Target, a urease-associated protein: MLALRPNCEYCDRDLPPDSPDARICSYECTFCADCVETVLFDVCPNCGGGFVPRPIRPSTERRPGVSLARQPASDERVRLKYGRSEVAAFVRAVRDIPPQAGSASRRAPAISPTGRDESSRAARAAAE

Starting binder, a nanobody: EVQLVESGGGLVQAGGSLRLSCVASGIDIGRYEVAWYRQPPGNERDWVATILRDRLNYADSVKGRFTVSRDNAKNTLYLQMNSLEPEDTATYYCWDSAYNIWGQGTLVTVSS

Predicted complex (target, then binder):
Amino acid sequence: MLALRPNCEYCDRDLPPDSPDARICSYECTFCADCVETVLFDVCPNCGGGFVPRPIRPSTERRPGVSLARQPASDERVRLKYGRSEVAAFVRAVRDIPPQAGSASRRAPAISPTGRDESSRAARAAAE
Amino acid sequence: EVQLVESGGGLVQAGGSLRLSCVASGIDIGRYEVAWYRQPPGNERDWVATILRDRLNYADSVKGRFTVSRDNAKNTLYLQMNSLEPEDTATYYCWDSAYNIWGQGTLVTVSS
Repeated sequence: MLALRPNCEYCDRDLPPDSPDARICSYECTFCADCVETVLFDVCPNCGGGFVPRPIRPSTERRPGVSLARQPASDERVRLKYGRSEVAAFVRAVRDIPPQAGSASRRAPAISPTGRDESSRAARAAAE
Repeated sequence: EVQLVESGGGLVQAGGSLRLSCVASGIDIGRYEVAWYRQPPGNERDWVATILRDRLNYADSVKGRFTVSRDNAKNTLYLQMNSLEPEDTATYYCWDSAYNIWGQGTLVTVSS
């Protein structure tokens, strides 16, 4: 079940469950639309994948047993463990993948993307 | 070519003020996250302040004393530093998220 995280992992801005500004990657990491547009350029710094708007969980029971009240949002705040320059370097490397890979001018990035791994994330010091 | 050029550093007495400027060329700083960092002598670069769109954030050590701002028409990032302390002595750098580049730095020395 999708965890509705309370904040952007990059800038720590509040993202309440009904916010139209929340974005999620395929690993459900949560960022605000501003960070996705102005810092991340649609590249998740945890996995290297893209983003979609986070769906809004209805507050009313339109079907029995499902609503924000029955399945509440998460209160667990998560902060990105990479520093600003480290994020920018990763994002640039991923964005340099050639637009036409079969005939393209840009090569695939040499660095390995850092994925969402709870054990790896827990071991890193907070970088801001 | 993308460049960031800091200026406005100098020698100032404790309790004094300085305004630093960072003039950007080849990039529109109004569209991206931009930040100030500082490197005290013999130490690592430390984050000072950030602008992301209309949101401003500050390191705890400078909150209430420093103000970051941006003039999009001049493509310039500013840092107004008030109530300066000797611990604020450092080379100050600006940074941008789009190109992950740094300026050359401007030295601020705060004497007692």

The site is largely helical, taking in target residues Asp34 to Val39 and Arg84 to Arg95, with loops supplying Tyr10, Arg13, Phe41 and Ile97. Numbering runs sequentially along each chain, without an antibody scheme. Every structure and binding verdict here comes from computation rather than experiment. Each variant is built on the best design so far, called the parent.

## Variant 1: positions 31 and 33

In the binder's CDR1, Arg31 goes to Leu and Glu33 to Ile. Arg31 only grazes target Thr38, while Glu33 hydrogen-bonds to Tyr10, packs against Val39 and forms a salt bridge with Arg84. For this pair, the predicted binding verdict is strongly unfavorable. No reliable pose emerges. Losing Glu33's polar bonds is the likelier cause, though the swaps are not tested separately.

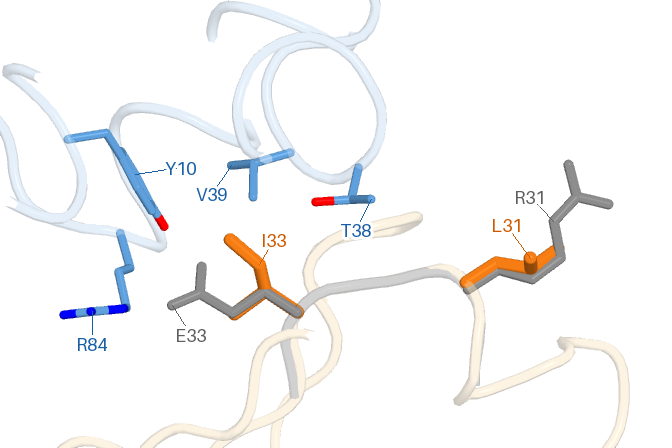
Arg31 to Leu and Glu33 to Ile near target Tyr10, Thr38 and Arg84, with old side chains gray, new ones orange and target residues blue. In every panel, a dashed line is a polar contact in that particular model; the text counts only contacts that most of the models share.

## Variant 2: positions 53 and 100

Arg53 to His in CDR2 accompanies Asn100 to Lys in CDR3. Arg53 forms salt bridges with target Asp34 and Glu37, and Asn100 hydrogen-bonds to Ser85's side chain and backbone. In predicted binding, this is a long step backward. The model cannot place the binder with confidence. Histidine is short and mostly neutral, and lysine lacks asparagine's amide, so either swap could be responsible.

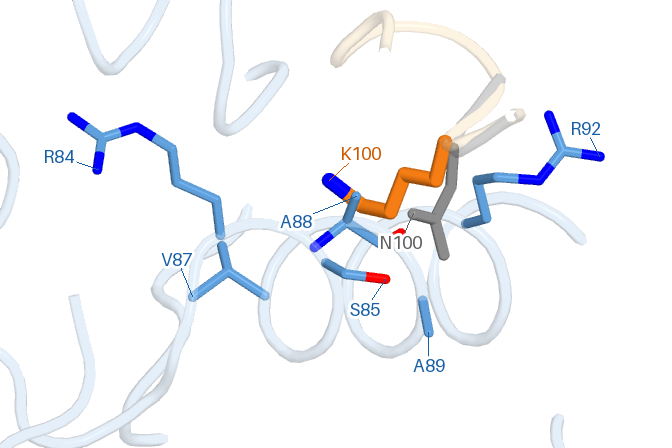
Asn100 to Lys near target Ser85, Ala88 and Arg92.

## Variant 3: positions 31 and 98

Here Arg31 goes to Lys and, in CDR3, Ala98 to Trp. Arg31 brushes target Thr38, and Ala98 makes a backbone hydrogen bond to Arg92. The variant is expected to gain affinity, and becomes the parent. Trp98 keeps that bond and adds packing against target Phe41 and Ile97, while Lys31 stays peripheral. Covering this hydrophobic patch probably explains the gain, although Lys31 may contribute.

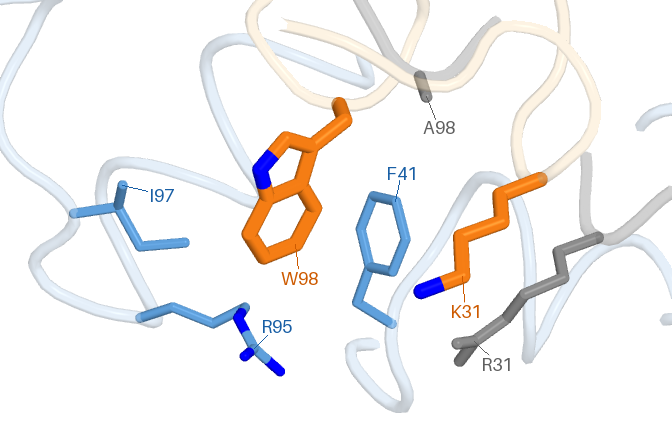
Arg31 to Lys and Ala98 to Trp, with target Phe41, Arg95 and Ile97.

## Variant 4: positions 95 and 100

Both swaps are in CDR3: Trp95 to Leu and Asn100 to Met. Trp95 lies against target Arg84 and Ser85, and Asn100 hydrogen-bonds to Ser85. With these swaps, predicted binding drops sharply. No dependable pose is found, perhaps because a broad ring and a polar anchor vanish together from the same helix.

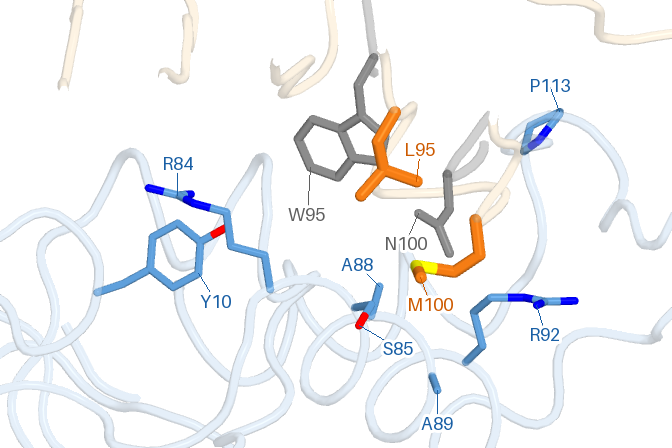
Trp95 to Leu and Asn100 to Met near target Arg84, Ser85 and Ala88.

## Variant 5: position 99

Tyr99 to Thr changes a CDR3 residue that scarcely reaches target Arg92. With this swap, the binder is predicted to bind much more tightly, making it the new parent. Thr99 is equally marginal, the pose shifts, and framework Tyr37 loses its packing against target Arg84. These contacts do not explain the gain.

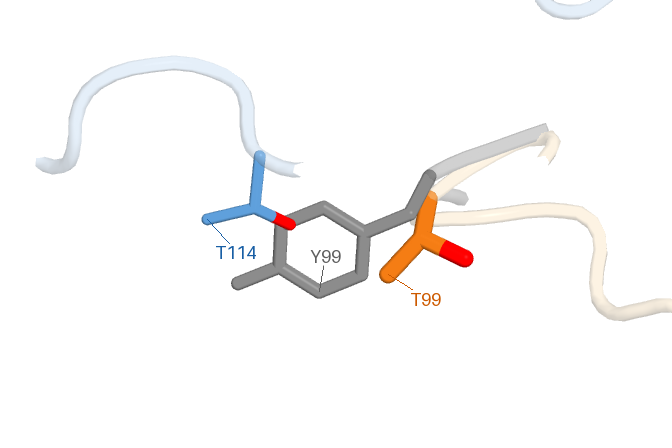
Tyr99 to Thr, with target Thr114.

## Variant 6: positions 97 and 101

In CDR3, Ser97 goes to Phe and Ile101 to Met. Ser97 hydrogen-bonds to the backbone of target Thr38 and packs against Val39, whereas Ile101 has no consistent partner. The computed verdict on binding is heavily unfavorable. The pose becomes uncertain, plausibly because phenylalanine is too bulky and has no hydroxyl.

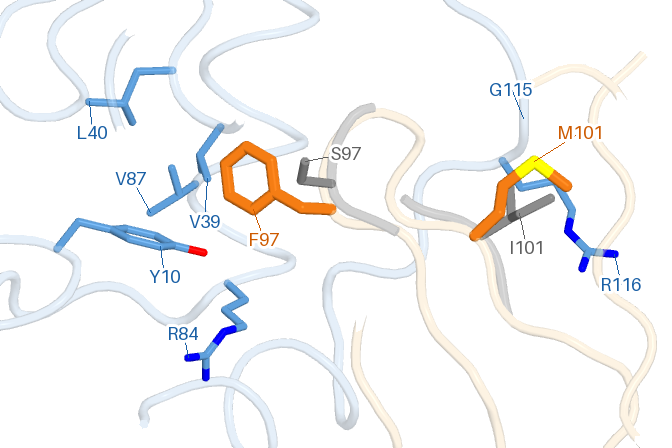
Ser97 to Phe and Ile101 to Met, with target Tyr10, Val39 and Arg84.

## Variant 7: position 97

Ser97 to Leu, made alone, replaces the same partner of target Thr38 and Val39. In modelled binding, it falls far behind the parent. Again there is no trustworthy pose. Position 97 therefore matters in itself, and seems to need small size, a hydroxyl or both.

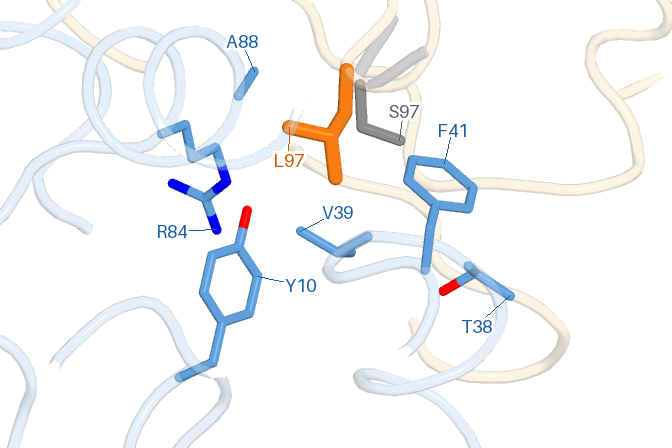
Ser97 to Leu near target Thr38, Val39 and Phe41.

## Variant 8: positions 98 and 100

Trp98 to Arg is paired with Asn100 to Asp. In this parent, Trp98 rests on target Phe41 and Arg95, while Asn100 bonds to Ser85. The variant is predicted to lose much of its affinity. No clear pose results. Arg98 would bring positive charge near target Arg95, and aspartate lacks asparagine's hydrogen-bond donor, so either could be at fault.

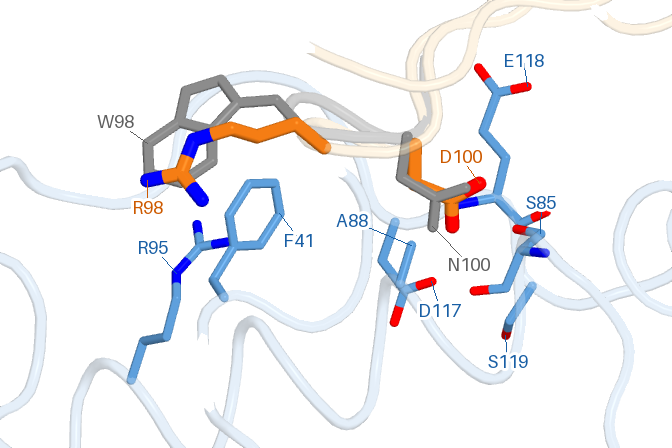
Trp98 to Arg and Asn100 to Asp near target Phe41, Ser85 and Arg95.

## Variant 9: position 32

Tyr32 to Met replaces a CDR1 ring that packs against target Phe41. If you make this swap, computed binding goes down steeply. The binder finds no settled position, suggesting that a flexible hydrophobic chain cannot stand in for the flat aromatic face.

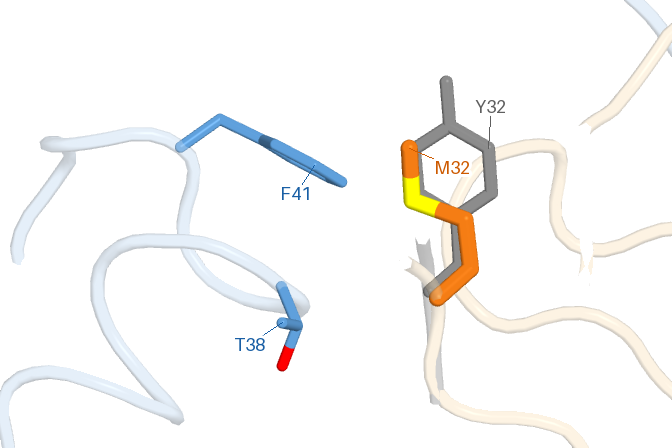
Tyr32 to Met beside target Thr38 and Phe41.

## Variant 10: positions 52 and 99

Leu52 goes to Ser in CDR2, and Thr99 to Asn in CDR3. Leu52 packs against target Tyr10 and Asp34, while Thr99 just skims Arg92. So altered, the binder is expected to bind far more loosely. Its placement is unreliable. Serine may leave a gap beside Tyr10, but position 99 has already proved influential and could share the blame.

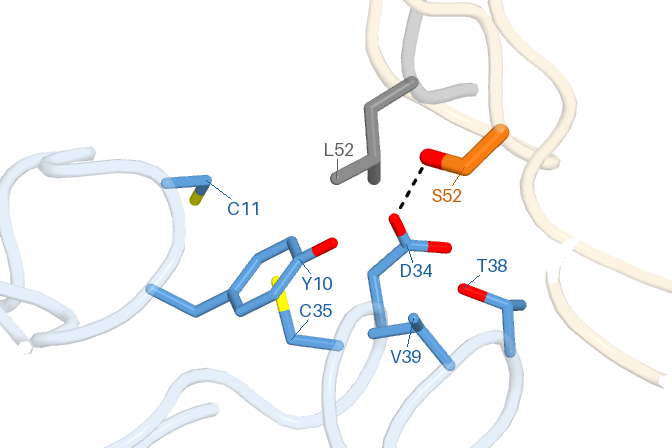
Leu52 to Ser near target Tyr10, Asp34 and Cys35.

## Variant 11: position 55

Arg55 to Val changes a CDR2 residue that forms a salt bridge with target Asp34 and lies against the like-charged Arg13. The predicted verdict is very unfavorable. Val55 makes no lasting contact, and as the pose shifts, binder Leu52 loses its packing on Asp34 and Arg53 its packing on Thr38. The salt bridge apparently outweighs any repulsion and helps seat the loop.

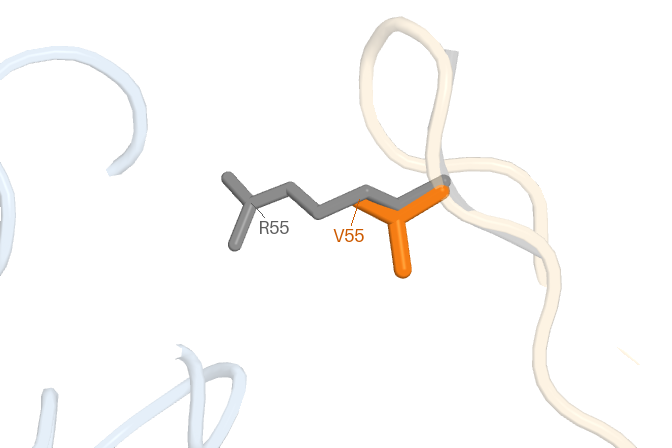
Arg55 to Val, with no target residue close enough to draw.

## Variant 12: position 100

Asn100 to Tyr, on its own, replaces the amide that bonds to target Ser85 and nestles against Ala88. For predicted binding, this is a major setback. No convincing pose appears. Together with the lysine, methionine and aspartate variants, this suggests that the helix favors a compact, neutral amide here.

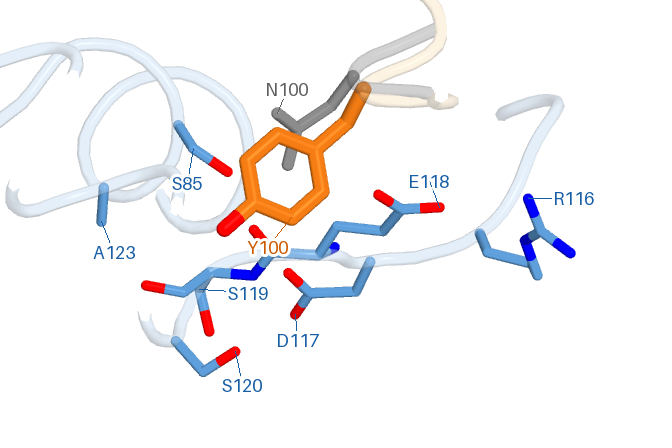
Asn100 to Tyr, with target Ser85, Arg116 and Asp117.

## Variant 13: positions 55 and 98

Arg55 goes to His and Trp98 to Tyr. The arginine pairs with target Asp34, and the tryptophan covers Phe41 and Arg95. This variant is expected to lose considerable affinity. In a shifted pose, His55 hydrogen-bonds to target Arg13, and binder Asn57 to the backbone of target Cys11. Tyr98 packs against Phe41 and bonds through its backbone to Arg92. The new bonds seem unable to repay the lost salt bridge and reduced packing.

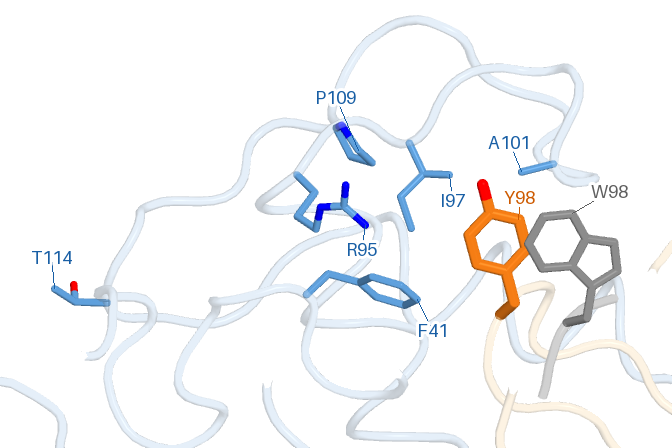
Trp98 to Tyr near target Phe41, Arg95 and Ile97.

## Variant 14: positions 97 and 98

Ser97 to Arg and Trp98 to Met replace neighbors that contact target Thr38 and Val39, and Phe41 and Arg95, respectively. With both swaps, modelled binding plunges. The model settles on no firm pose. Arginine may crowd position 97, as the other large residues seem to, though losing the tryptophan could also matter.

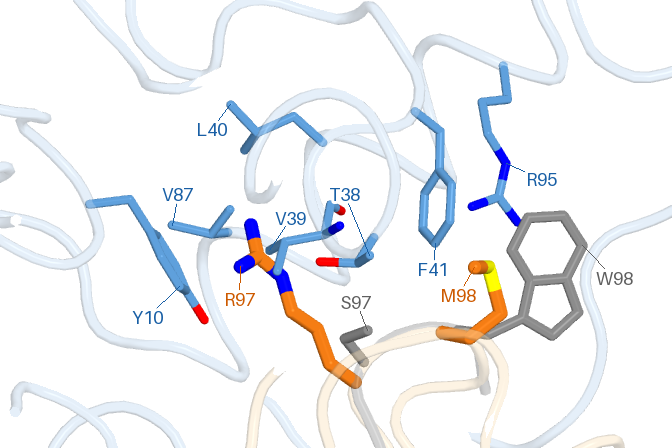
Ser97 to Arg and Trp98 to Met near target Thr38, Val39 and Phe41.

## Variant 15: positions 50 and 52

In CDR2, Thr50 goes to Ser and Leu52 to Ile. Thr50 packs against target Arg84, and Leu52 against Tyr10 and Asp34. With this pair, the binder is predicted to bind more tightly, and it takes over as parent. Ile52 keeps leucine's partners and adds target Cys35. The pose shifts, Ser50 only grazes Arg84, and binder Glu33 stops packing against it but keeps the salt bridge. Isoleucine's branching may fit better, though neither swap is isolated.

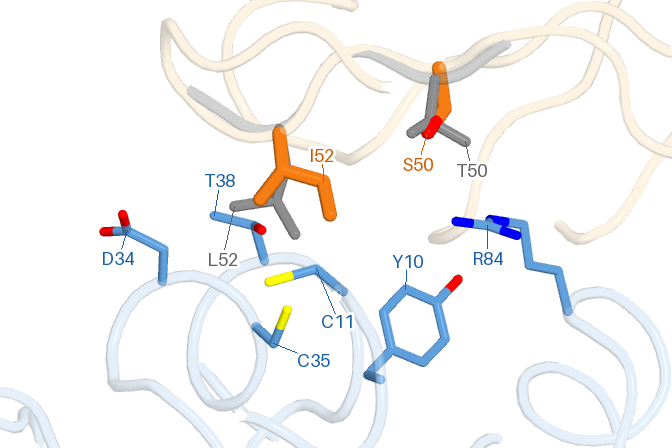
Thr50 to Ser and Leu52 to Ile near target Tyr10, Cys35 and Arg84.

## Variant 16: positions 55 and 98

Arg55 goes to Gln and Trp98 to Asp. Arg55 bridges to target Asp34, while Trp98 now spreads over Phe41, Arg95, Ile97 and Ala101. The computed binding verdict is strongly unfavorable. Gln55 hydrogen-bonds to Asp34, and Asp98 forms a salt bridge with Arg95. However, tryptophan's packing is gone, and the shifted pose takes binder Glu33 and Ser97 off Val39 and breaks Ser97's bond to Thr38. The new polar pairings are probably poor compensation.

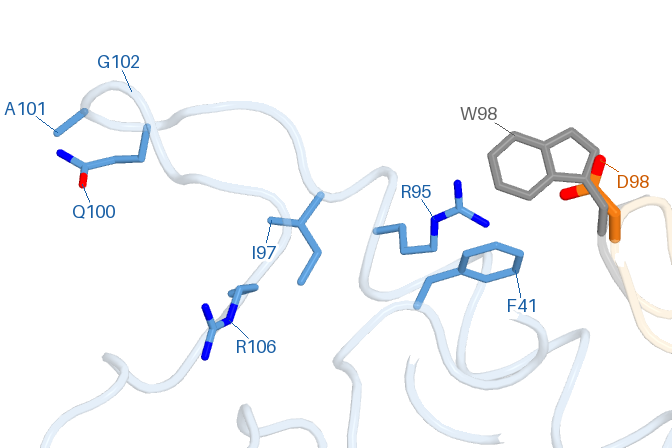
Trp98 to Asp near target Phe41, Arg95 and Ile97.

## What the target wants

The best design is variant 15, carrying Arg31 to Lys, Thr50 to Ser, Leu52 to Ile, Ala98 to Trp and Tyr99 to Thr. It has a confidently modelled interface and is predicted to bind far better than the start.

Final binder: EVQLVESGGGLVQAGGSLRLSCVASGIDIGKYEVAWYRQPPGNERDWVASIIRDRLNYADSVKGRFTVSRDNAKNTLYLQMNSLEPEDTATYYCWDSWTNIWGQGTLVTVSS

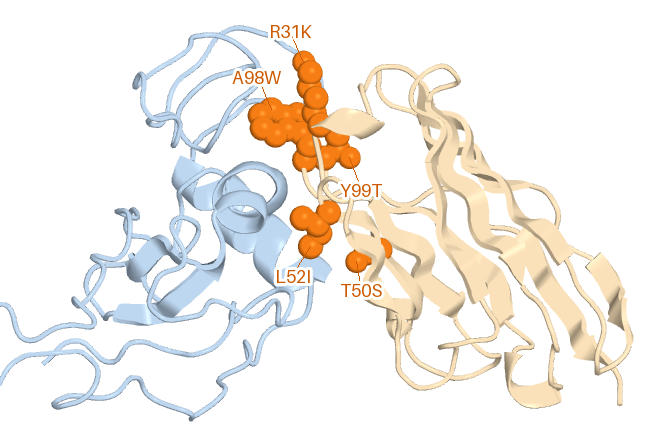
The final complex, with the target pale blue, the binder pale orange and the changed side chains as orange spheres.

The predictions favor complementary charges: binder Arg53 and Arg55 facing target Asp34, with Arg53 also reaching Glu37, and binder Glu33 facing target Arg84 and Tyr10. They favor aromatic rings too, with binder Tyr32 and Trp98 against target Phe41, and Trp95, Tyr37 and Trp47 against Arg84. Binder position 52 suits a branched hydrophobic residue, and position 99 prefers threonine to tyrosine despite little contact.

Small polar anchors complete the interface: binder Ser97 on the backbone of target Thr38, and binder Asn100 on Ser85. The predictions argue against enlarging these anchors, removing the charge at position 55 or giving up the ring at position 32, each of which is costly as a lone swap. The case for keeping Glu33, Arg53, Trp95 and Trp98 is less certain, resting on contacts and paired swaps.